The starting design is a nanobody that sits against strands and loops of an SsgA family sporulation/cell division regulator from Streptomyces. All structures and binding effects here are computed, not measured.

Target: MSVVEQYTRAHIVTDAEDDPDAVRVVLRYDPDADPLSVQVGLPGPAEWTFSRSLLEDGLRAPAESGDVRVWPCGRVQAVLEFHSPEGVDVVQFDVKSLTRFLLRTYTAEPVRN

Starting binder: QVQLVESGGGLVQPGGSLRLSCAASGFKFRNGIMTWVRQAPGKGPEWIATIYFGGFTLYDDSTKGRFTISRDNAKNTLYLQMTSLKPEDTALYYCAKKKFRFLGSSPGGADYRGPGTQVTVSS

A model of the two together, with the target as the first chain:
Amino acid sequence: MSVVEQYTRAHIVTDAEDDPDAVRVVLRYDPDADPLSVQVGLPGPAEWTFSRSLLEDGLRAPAESGDVRVWPCGRVQAVLEFHSPEGVDVVQFDVKSLTRFLLRTYTAEPVRN
Amino acid sequence: QVQLVESGGGLVQPGGSLRLSCAASGFKFRNGIMTWVRQAPGKGPEWIATIYFGGFTLYDDSTKGRFTISRDNAKNTLYLQMTSLKPEDTALYYCAKKKFRFLGSSPGGADYRGPGTQVTVSS
């Protein structure tokens, strides 16, 4: 079984006057560790683990679980929010990048039984 | 400096309507995650609604359908349209801005809020 890692460019949204820069974010799926979860690695560094189904649901309509919220932003982008005591990280992705990652996780998923 | 100033409160009869405003400055308002909160005397703060930069909104169940959060990015103003007001809606209403952690956020600070505007629903 293979770990899926996808490096993608995303935009960190802030309320500072500067335009947000694109950053490299890693999307990770390790079916041996947890076939139901995905990870998002942010600069800073920070890594977030949450259910794959939350990501899928959030691409269709706003969804949340725990400290993670996912919601569609227009037709071609989606936003992931990561809440911590230090504040919120708001990361904007192209939907195509997230959809490709999700497809890869299903092709890498182990056949149980 | 982040500043939030509410207005539009007042005395209103049950069943009436009010529109609250929150004038914002000191940050890129169009990217803000903005919230309305109310607090009645002797009670803790009560979340009402949140609006995101993409126009996505969330509401507490108790006011859903009666209250509408909105924003005008050209005027740097957040709004709360309240209808079908009840005596139980009597409270200090204030807006708040969510603290961003990453890039340009002020570390270690609390969420920002305004001083509030009083809404009193009484016969």
């Amino acid at each position: 079984m293979s770990v899926v890692e996808q490096y993608t460019r995303a935009h960190i949204v802030t309320d500072a006057e500067d335009d947000p820069d694109a950053v490299r974010v890693v999307l990770r799926y390790d079916p041996d560790a947890d076939p139901l979860s995905v990870q998002v690695g942010l600069p800073g560094p920070a890594e977030w683990t949450f259910s794959r189904s939350l990501l899928e649901d959030g691409l269709r309509a706003p969804a949340e679980s725990g400290d993670v919220r996912v919601w569609p932003c227009g037709r071609v982008q989606a936003v992931l929010e990561f809440h911590s005591p230090e504040g919120v990280d708001v990361v904007q992705f192209d939907v195509k990048s997230l959809t490709r990652f999700l497809l890869r996780t299903y092709t890498a998923e182990p056949v149980r039984n | 400096q982040v500043q939030l100033v509410e207005s539009g409160g007042g005395l209103v009869q049950p069943g009436g309507s009010l529109r609250l405003s929150c004038a914002a400055s000191g940050f890129k308002f169009r990217n803000g995650i903005m919230t309305w909160v109310r607090q009645a005397p002797g009670k803790g703060p009560e979340w009402i609604a949140t609006i995101y930069f993409g126009g996505f909104t969330l509401y507490d169940d108790s006011t859903k359908g009666r209250f509408t959060i909105s924003r005008d990015n050209a005027k740097n103003t957040l709004y709360l349209q309240m209808t079908s007001l009840k005596p139980e809606d009597t409270a200090l209403y204030y807006c708040a801005k969510k603290k961003f952690r990453f890039l340009g956020s002020s570390p270690g600070g609390a969420d920002y809020r305004g001083p509030g505007t009083q809404v009193t629903v009484s016969s």

Numbering is sequential along each chain, rather than by an antibody scheme. The binder's CDR1 follows the loop around target D15, CDR2 covers target R69 and W71, and CDR3 reaches target D15 while pairing backbones with target V88. Each mutant of the binder is compared with the reference, the best design so far.

## Positions 28, 58 and 102

Problem: What follows from K to I at position 28, L to K at 58 and F to I at 102?

Solution: Predicted affinity increases, and this mutant becomes the reference. Binder K58 gains a salt bridge to target E64, while I28 trades one with target D19 for packing against target E17 and D18. These gains may outweigh position 102's lost contact with target P43.

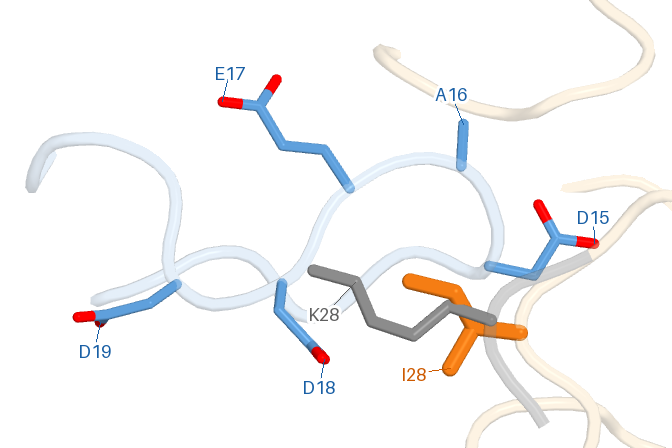
K to I at position 28 beside target D15 to D19, with the old side chain gray, the new orange and the target blue. Throughout, dashed lines are the polar contacts of just the one model drawn; some don't hold up in repeat predictions, and the text doesn't count them.

## Positions 28, 56 and 100

Problem: How do I to R at position 28, F to W at 56 and F to Y at 100 fare?

Solution: The modelled interaction gets weaker. Both aromatics keep their partners and binder R28 pairs with target D19, but binder R30 loses its salt bridge to target D18, possibly cancelling that gain.

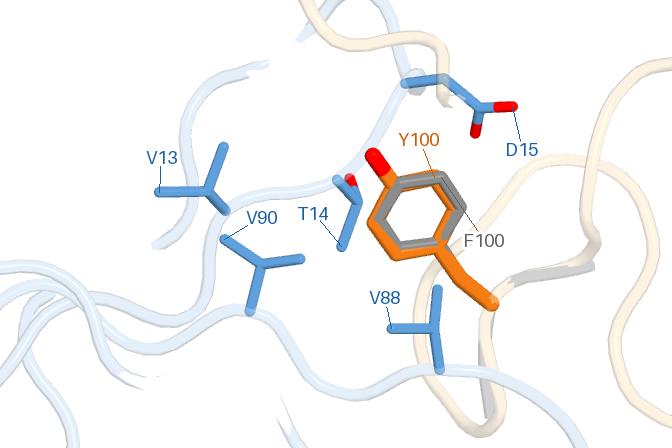
F to Y at position 100, with target V13, D15 and V88.

## Positions 28, 31 and 102

Problem: What about I to H at position 28, N to F at 31 and I to V at 102?

Solution: Predicted affinity decreases sharply, and no reliable pose emerges. Phenylalanine cannot reproduce binder N31's hydrogen bond to the target T14 backbone, which may contribute.

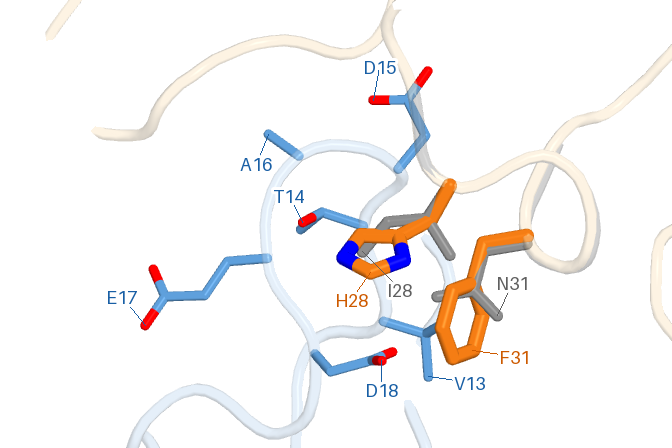
I to H at position 28 and N to F at 31, overlaid on the reference pose beside target V13 to D18.

## Positions 58 and 100

Problem: What comes of K to R at position 58 and F to V at 100?

Solution: A much weaker binder is expected, with its placement uncertain. Binder F100 had touched target V88 and V90, and K58 target E64, but neither mutation can be singled out.

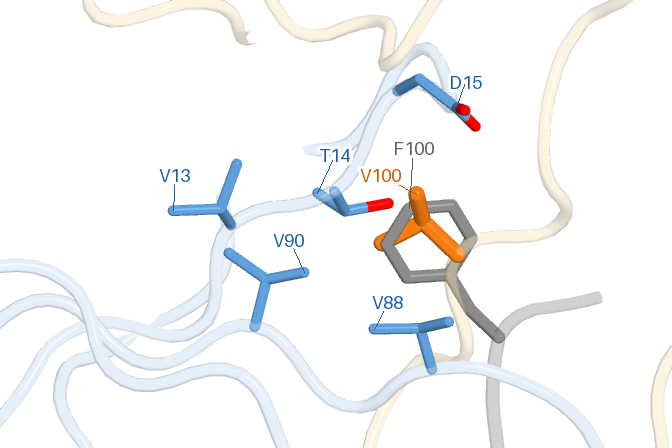
F to V at position 100, with target V13, V88 and V90.

## Positions 56 and 101

Problem: How does F to D at position 56 combine with R to W at 101?

Solution: The mutant is far inferior by the score and has no dependable pose. Plausibly it misses binder F56's packing against target W71 and R101's salt bridge to target D89.

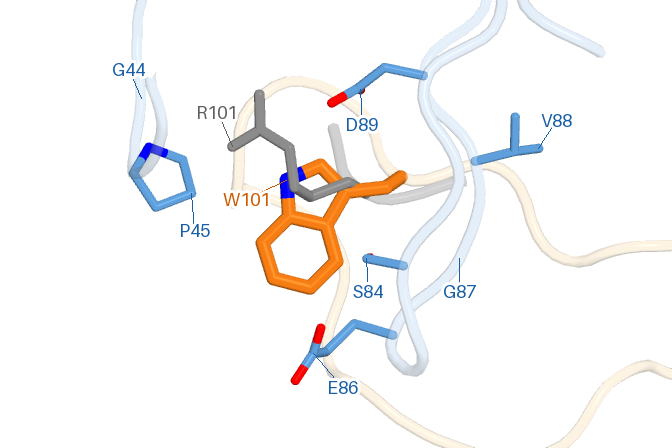
R to W at position 101, with target E86 to D89.

## Positions 53 and 102

Problem: What do F to Y at position 53 and I to F at 102 do?

Solution: The modelled interaction gets stronger, and both mutations carry forward. Binder Y53 stays against target V13, W71 and V90. F102 leaves target I12 for target P43 and G44, where proline and exposed backbone may suit a flat ring.

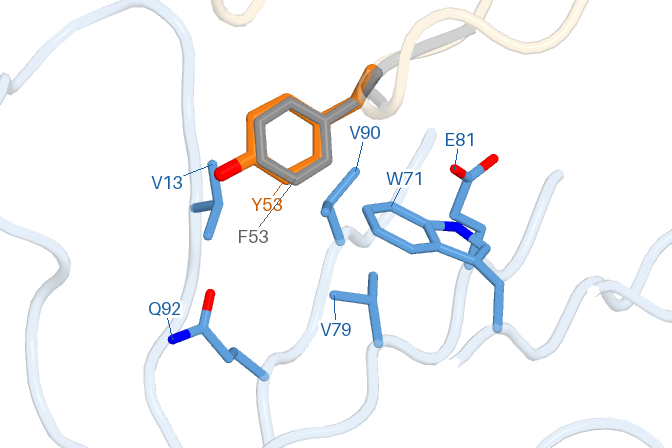
F to Y at position 53, with target V13, W71 and V90.

## Positions 100 and 101

Problem: What happens with F to D at position 100 and R to H at 101?

Solution: Predicted affinity decreases greatly. Binder D100 puts negative charge beside target D15, and H101 reduces the salt bridge with target D89 to a hydrogen bond. Both probably suit this acidic surface poorly.

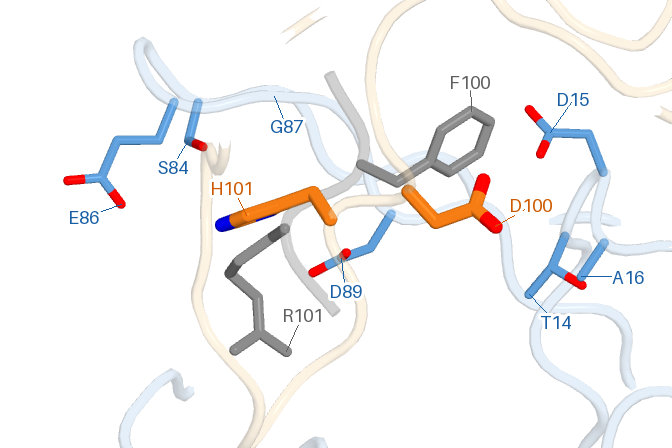
F to D at position 100 and R to H at 101, with target D15 and D89.

## Positions 28 and 58

Problem: How do I to T at position 28 and K to R at 58 compare?

Solution: The modelled interaction gets much weaker. Binder R58 still pairs with target E64 but loses its packing there, and the smaller T28 stops packing along target D15 to E17. Either loss could matter.

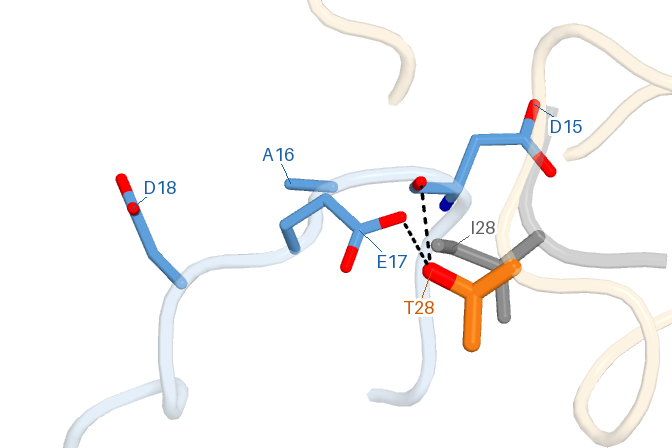
I to T at position 28, with target D15 to D18.

## Positions 52, 53 and 100

Problem: What about Y to H at position 52, Y to I at 53 and F to N at 100?

Solution: Predicted affinity holds about level, so the reference stays. Hydrophobic packing shrinks, perhaps offset by hydrogen bonds from binder H52 to target E81 and from N100 to the target D15 backbone.

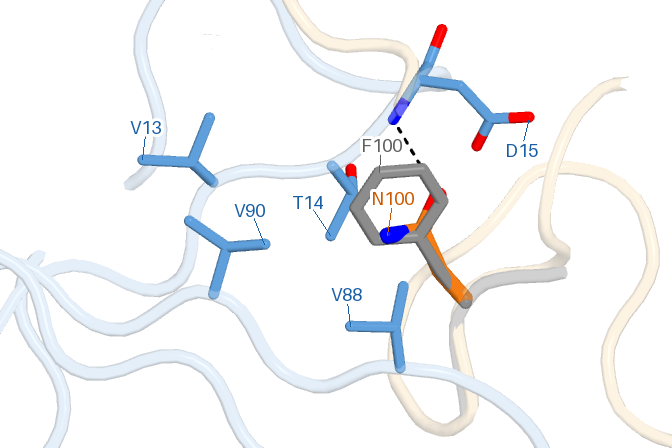
F to N at position 100, with target T14, D15 and V88.

## Positions 100 and 103

Problem: What follows from F to R at position 100 and L to N at 103?

Solution: The mutant is comparable by the score. Binder R100 exchanges packing against target V88 and V90 for a salt bridge to target D15, apparently a fair trade. Binder N103 touches target T14 without the former backbone hydrogen bond.

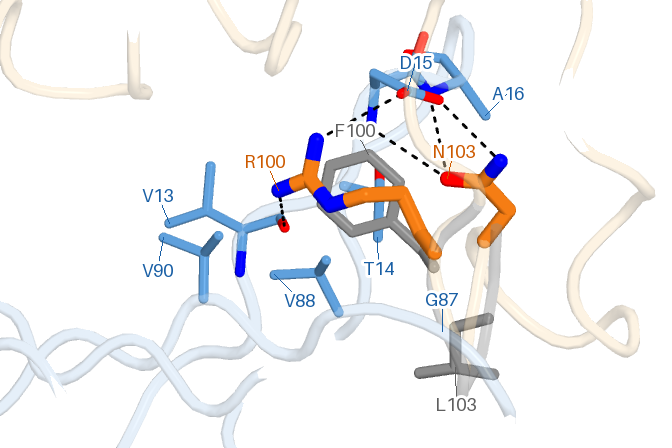
F to R at position 100 and L to N at 103, with target T14 and D15.

## Positions 52 and 99

Problem: How do Y to Q at position 52 and K to L at 99 fare?

Solution: A weaker binder is expected, probably through lost contact. Binder Q52 only grazes target R69 and leaves target H83. L99 keeps its backbone pairing but releases target P85 to G87.

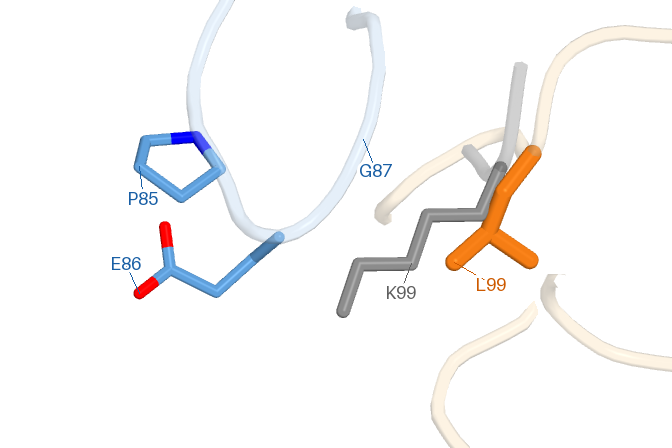
K to L at position 99, with target P85, E86 and G87.

## Positions 52 and 100

Problem: What do Y to H at position 52 and F to N at 100 do by themselves?

Solution: The modelled interaction is essentially unchanged. Hydrogen bonds to target R69, E81 and the D15 backbone seem to replace aromatic packing. The pair fares similarly with tyrosine or isoleucine at binder position 53.

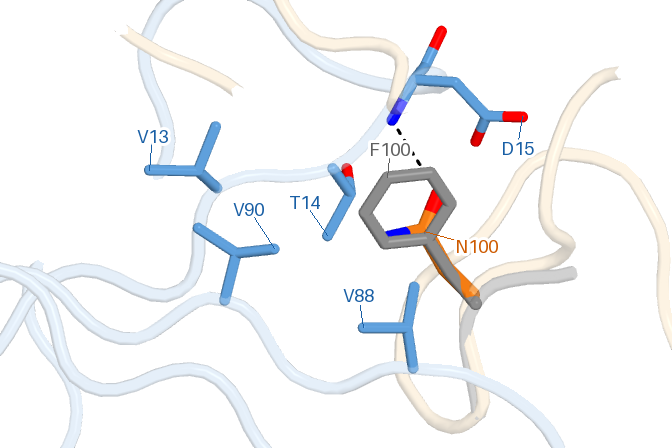
F to N at position 100, with target T14, D15 and V90.

## Positions 101 and 105

Problem: What comes of R to E at position 101 and S to G at 105?

Solution: Predicted affinity decreases steeply, leaving no trustworthy pose. Binder E101 would likely repel target D89, and glycine lacks the hydroxyl that bonded to target D15.

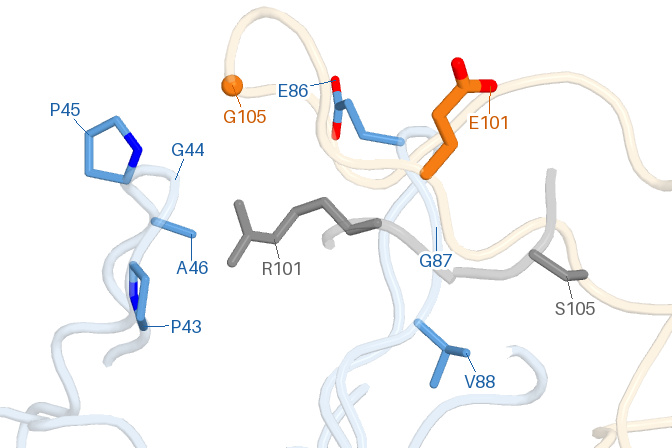
R to E at position 101 and S to G at 105, overlaid on the reference pose with target P43 and E86.

## Positions 97 and 99

Problem: What happens with K to Y at position 97 and K to N at 99?

Solution: By the score this mutant is far inferior, and it cannot be placed reliably. Removing positive charges beside target D15 and E86, including binder K97's salt bridge, is a likely cause.

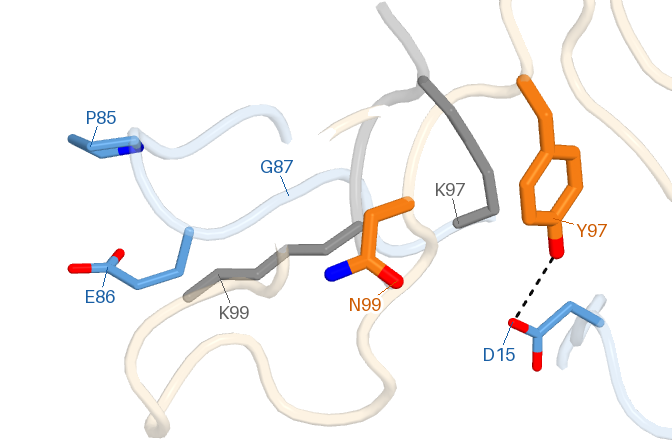
K to Y at position 97 and K to N at 99, with target D15 and E86.

## Positions 100 and 101 again

Problem: How does F to L at position 100 combine with R to H at 101?

Solution: The mutant is expected to be a much weaker binder, and its pose is unresolved. Since other mutants tolerate losing binder F100, suspicion falls on losing R101's salt bridge to target D89, though that mutation is not isolated.

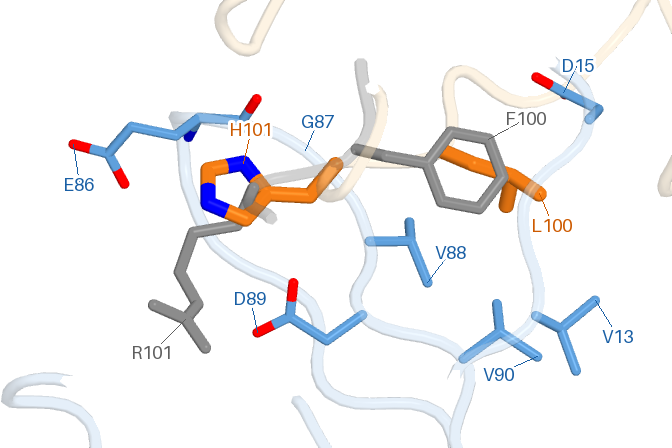
F to L at position 100 and R to H at 101, with target V88 and D89.

## Positions 53 and 54

Problem: What about Y to I at position 53 and G to D at 54?

Solution: Predicted affinity increases, making this the reference. Binder I53 retains target W71 and V90, while D54 packs against target W71 and forms a salt bridge with target R69. That pairing may outweigh repulsion from nearby target E81 and reduced packing by binder F56.

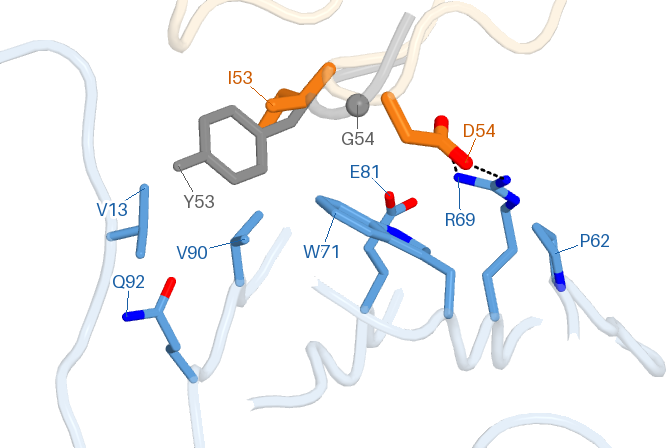
Y to I at position 53 and G to D at 54, with target R69, W71 and E81.

## Positions 52 and 56

Problem: What do Y to F at position 52 and F to Y at 56 change?

Solution: Predicted affinity stays about the same, and the reference stands. Binder F52 keeps target R69 and H83, suggesting the hydroxyl is dispensable. Y56 adds a hydrogen bond to target E64 without evident net benefit.

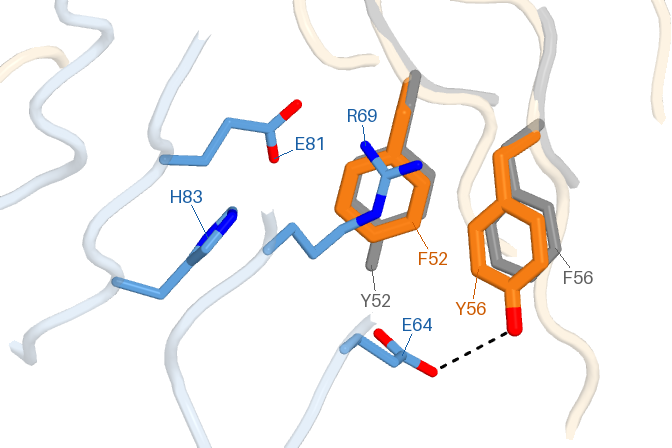
Y to F at position 52 and F to Y at 56, with target E64, R69 and H83.

## Positions 31 and 52

Problem: How do N to K at position 31 and Y to W at 52 fare?

Solution: The modelled interaction gets far weaker, despite new bonds to target D19 and E81. Losing the hydrogen bond to target T14, packing against target H83 and binder R30's salt bridge may cost more.

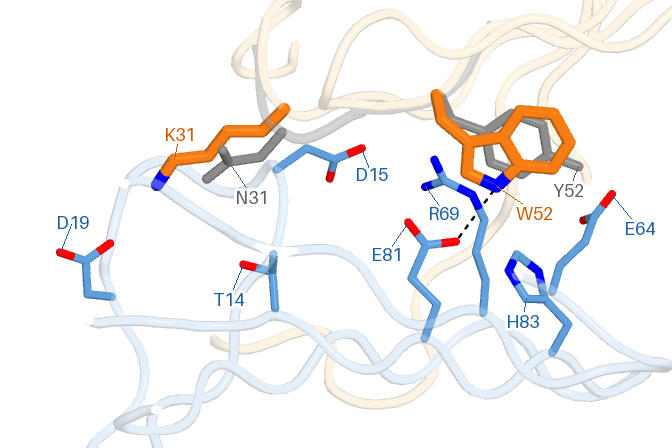
N to K at position 31 and Y to W at 52, with target T14, D19 and E81.

## Positions 101 and 105 again

Problem: What follows from R to S at position 101 and S to G at 105?

Solution: The mutant is inferior by the score. Binder S101 offers target D89 a hydrogen bond in place of a salt bridge, and G105 lets go of target D15. The loss is milder than with glutamate at 101, consistent with charge mattering there.

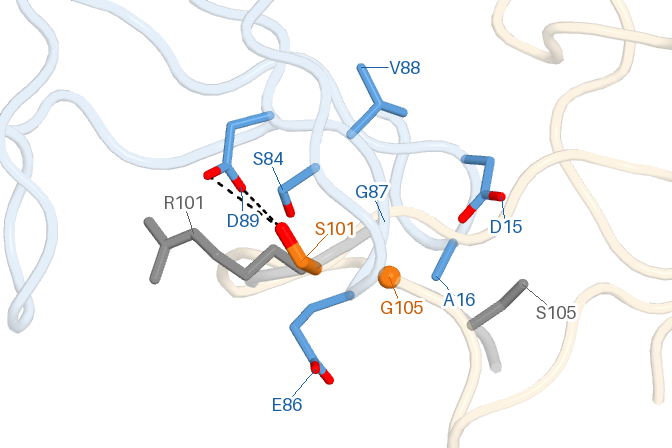
R to S at position 101 and S to G at 105, with target D15 and D89.

## What the target wants

The best design, far superior to the start by the score, carries K to I at position 28, F to I at 53, G to D at 54 and L to K at 58.

Final binder: QVQLVESGGGLVQPGGSLRLSCAASGFIFRNGIMTWVRQAPGKGPEWIATIYIDGFTKYDDSTKGRFTISRDNAKNTLYLQMTSLKPEDTALYYCAKKKFRFLGSSPGGADYRGPGTQVTVSS

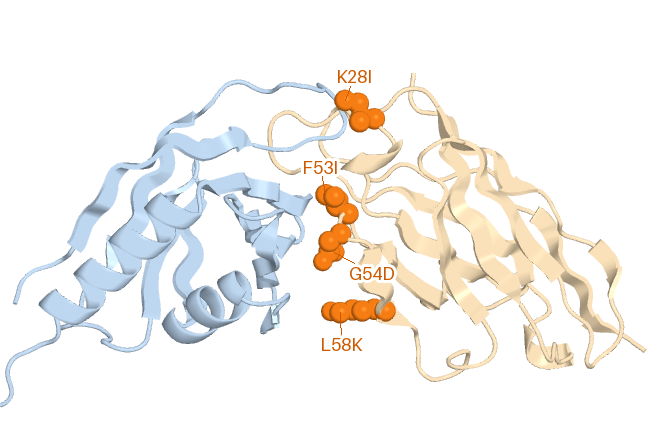
The final complex, with the target pale blue, the binder pale orange and side chains differing from the start as orange spheres.

The predictions favor positive binder residues facing target acids: K58 at E64, K97 at D15, K99 near E86 and R101 at D89. They also favor binder D54 opposite target R69, I28 and N31 along the target's D15 loop, and a hydrophobic residue at 53 and phenylalanine at 102 for packing. Binder position 52 accepts tyrosine, phenylalanine or histidine, and 100 accepts phenylalanine, asparagine or arginine.

The predictions argue against acids at binder positions 100 and 101, bulk at 31, and stripping CDR3 of its positive charges. Because the mutations come in groups, these preferences for individual positions remain inferences.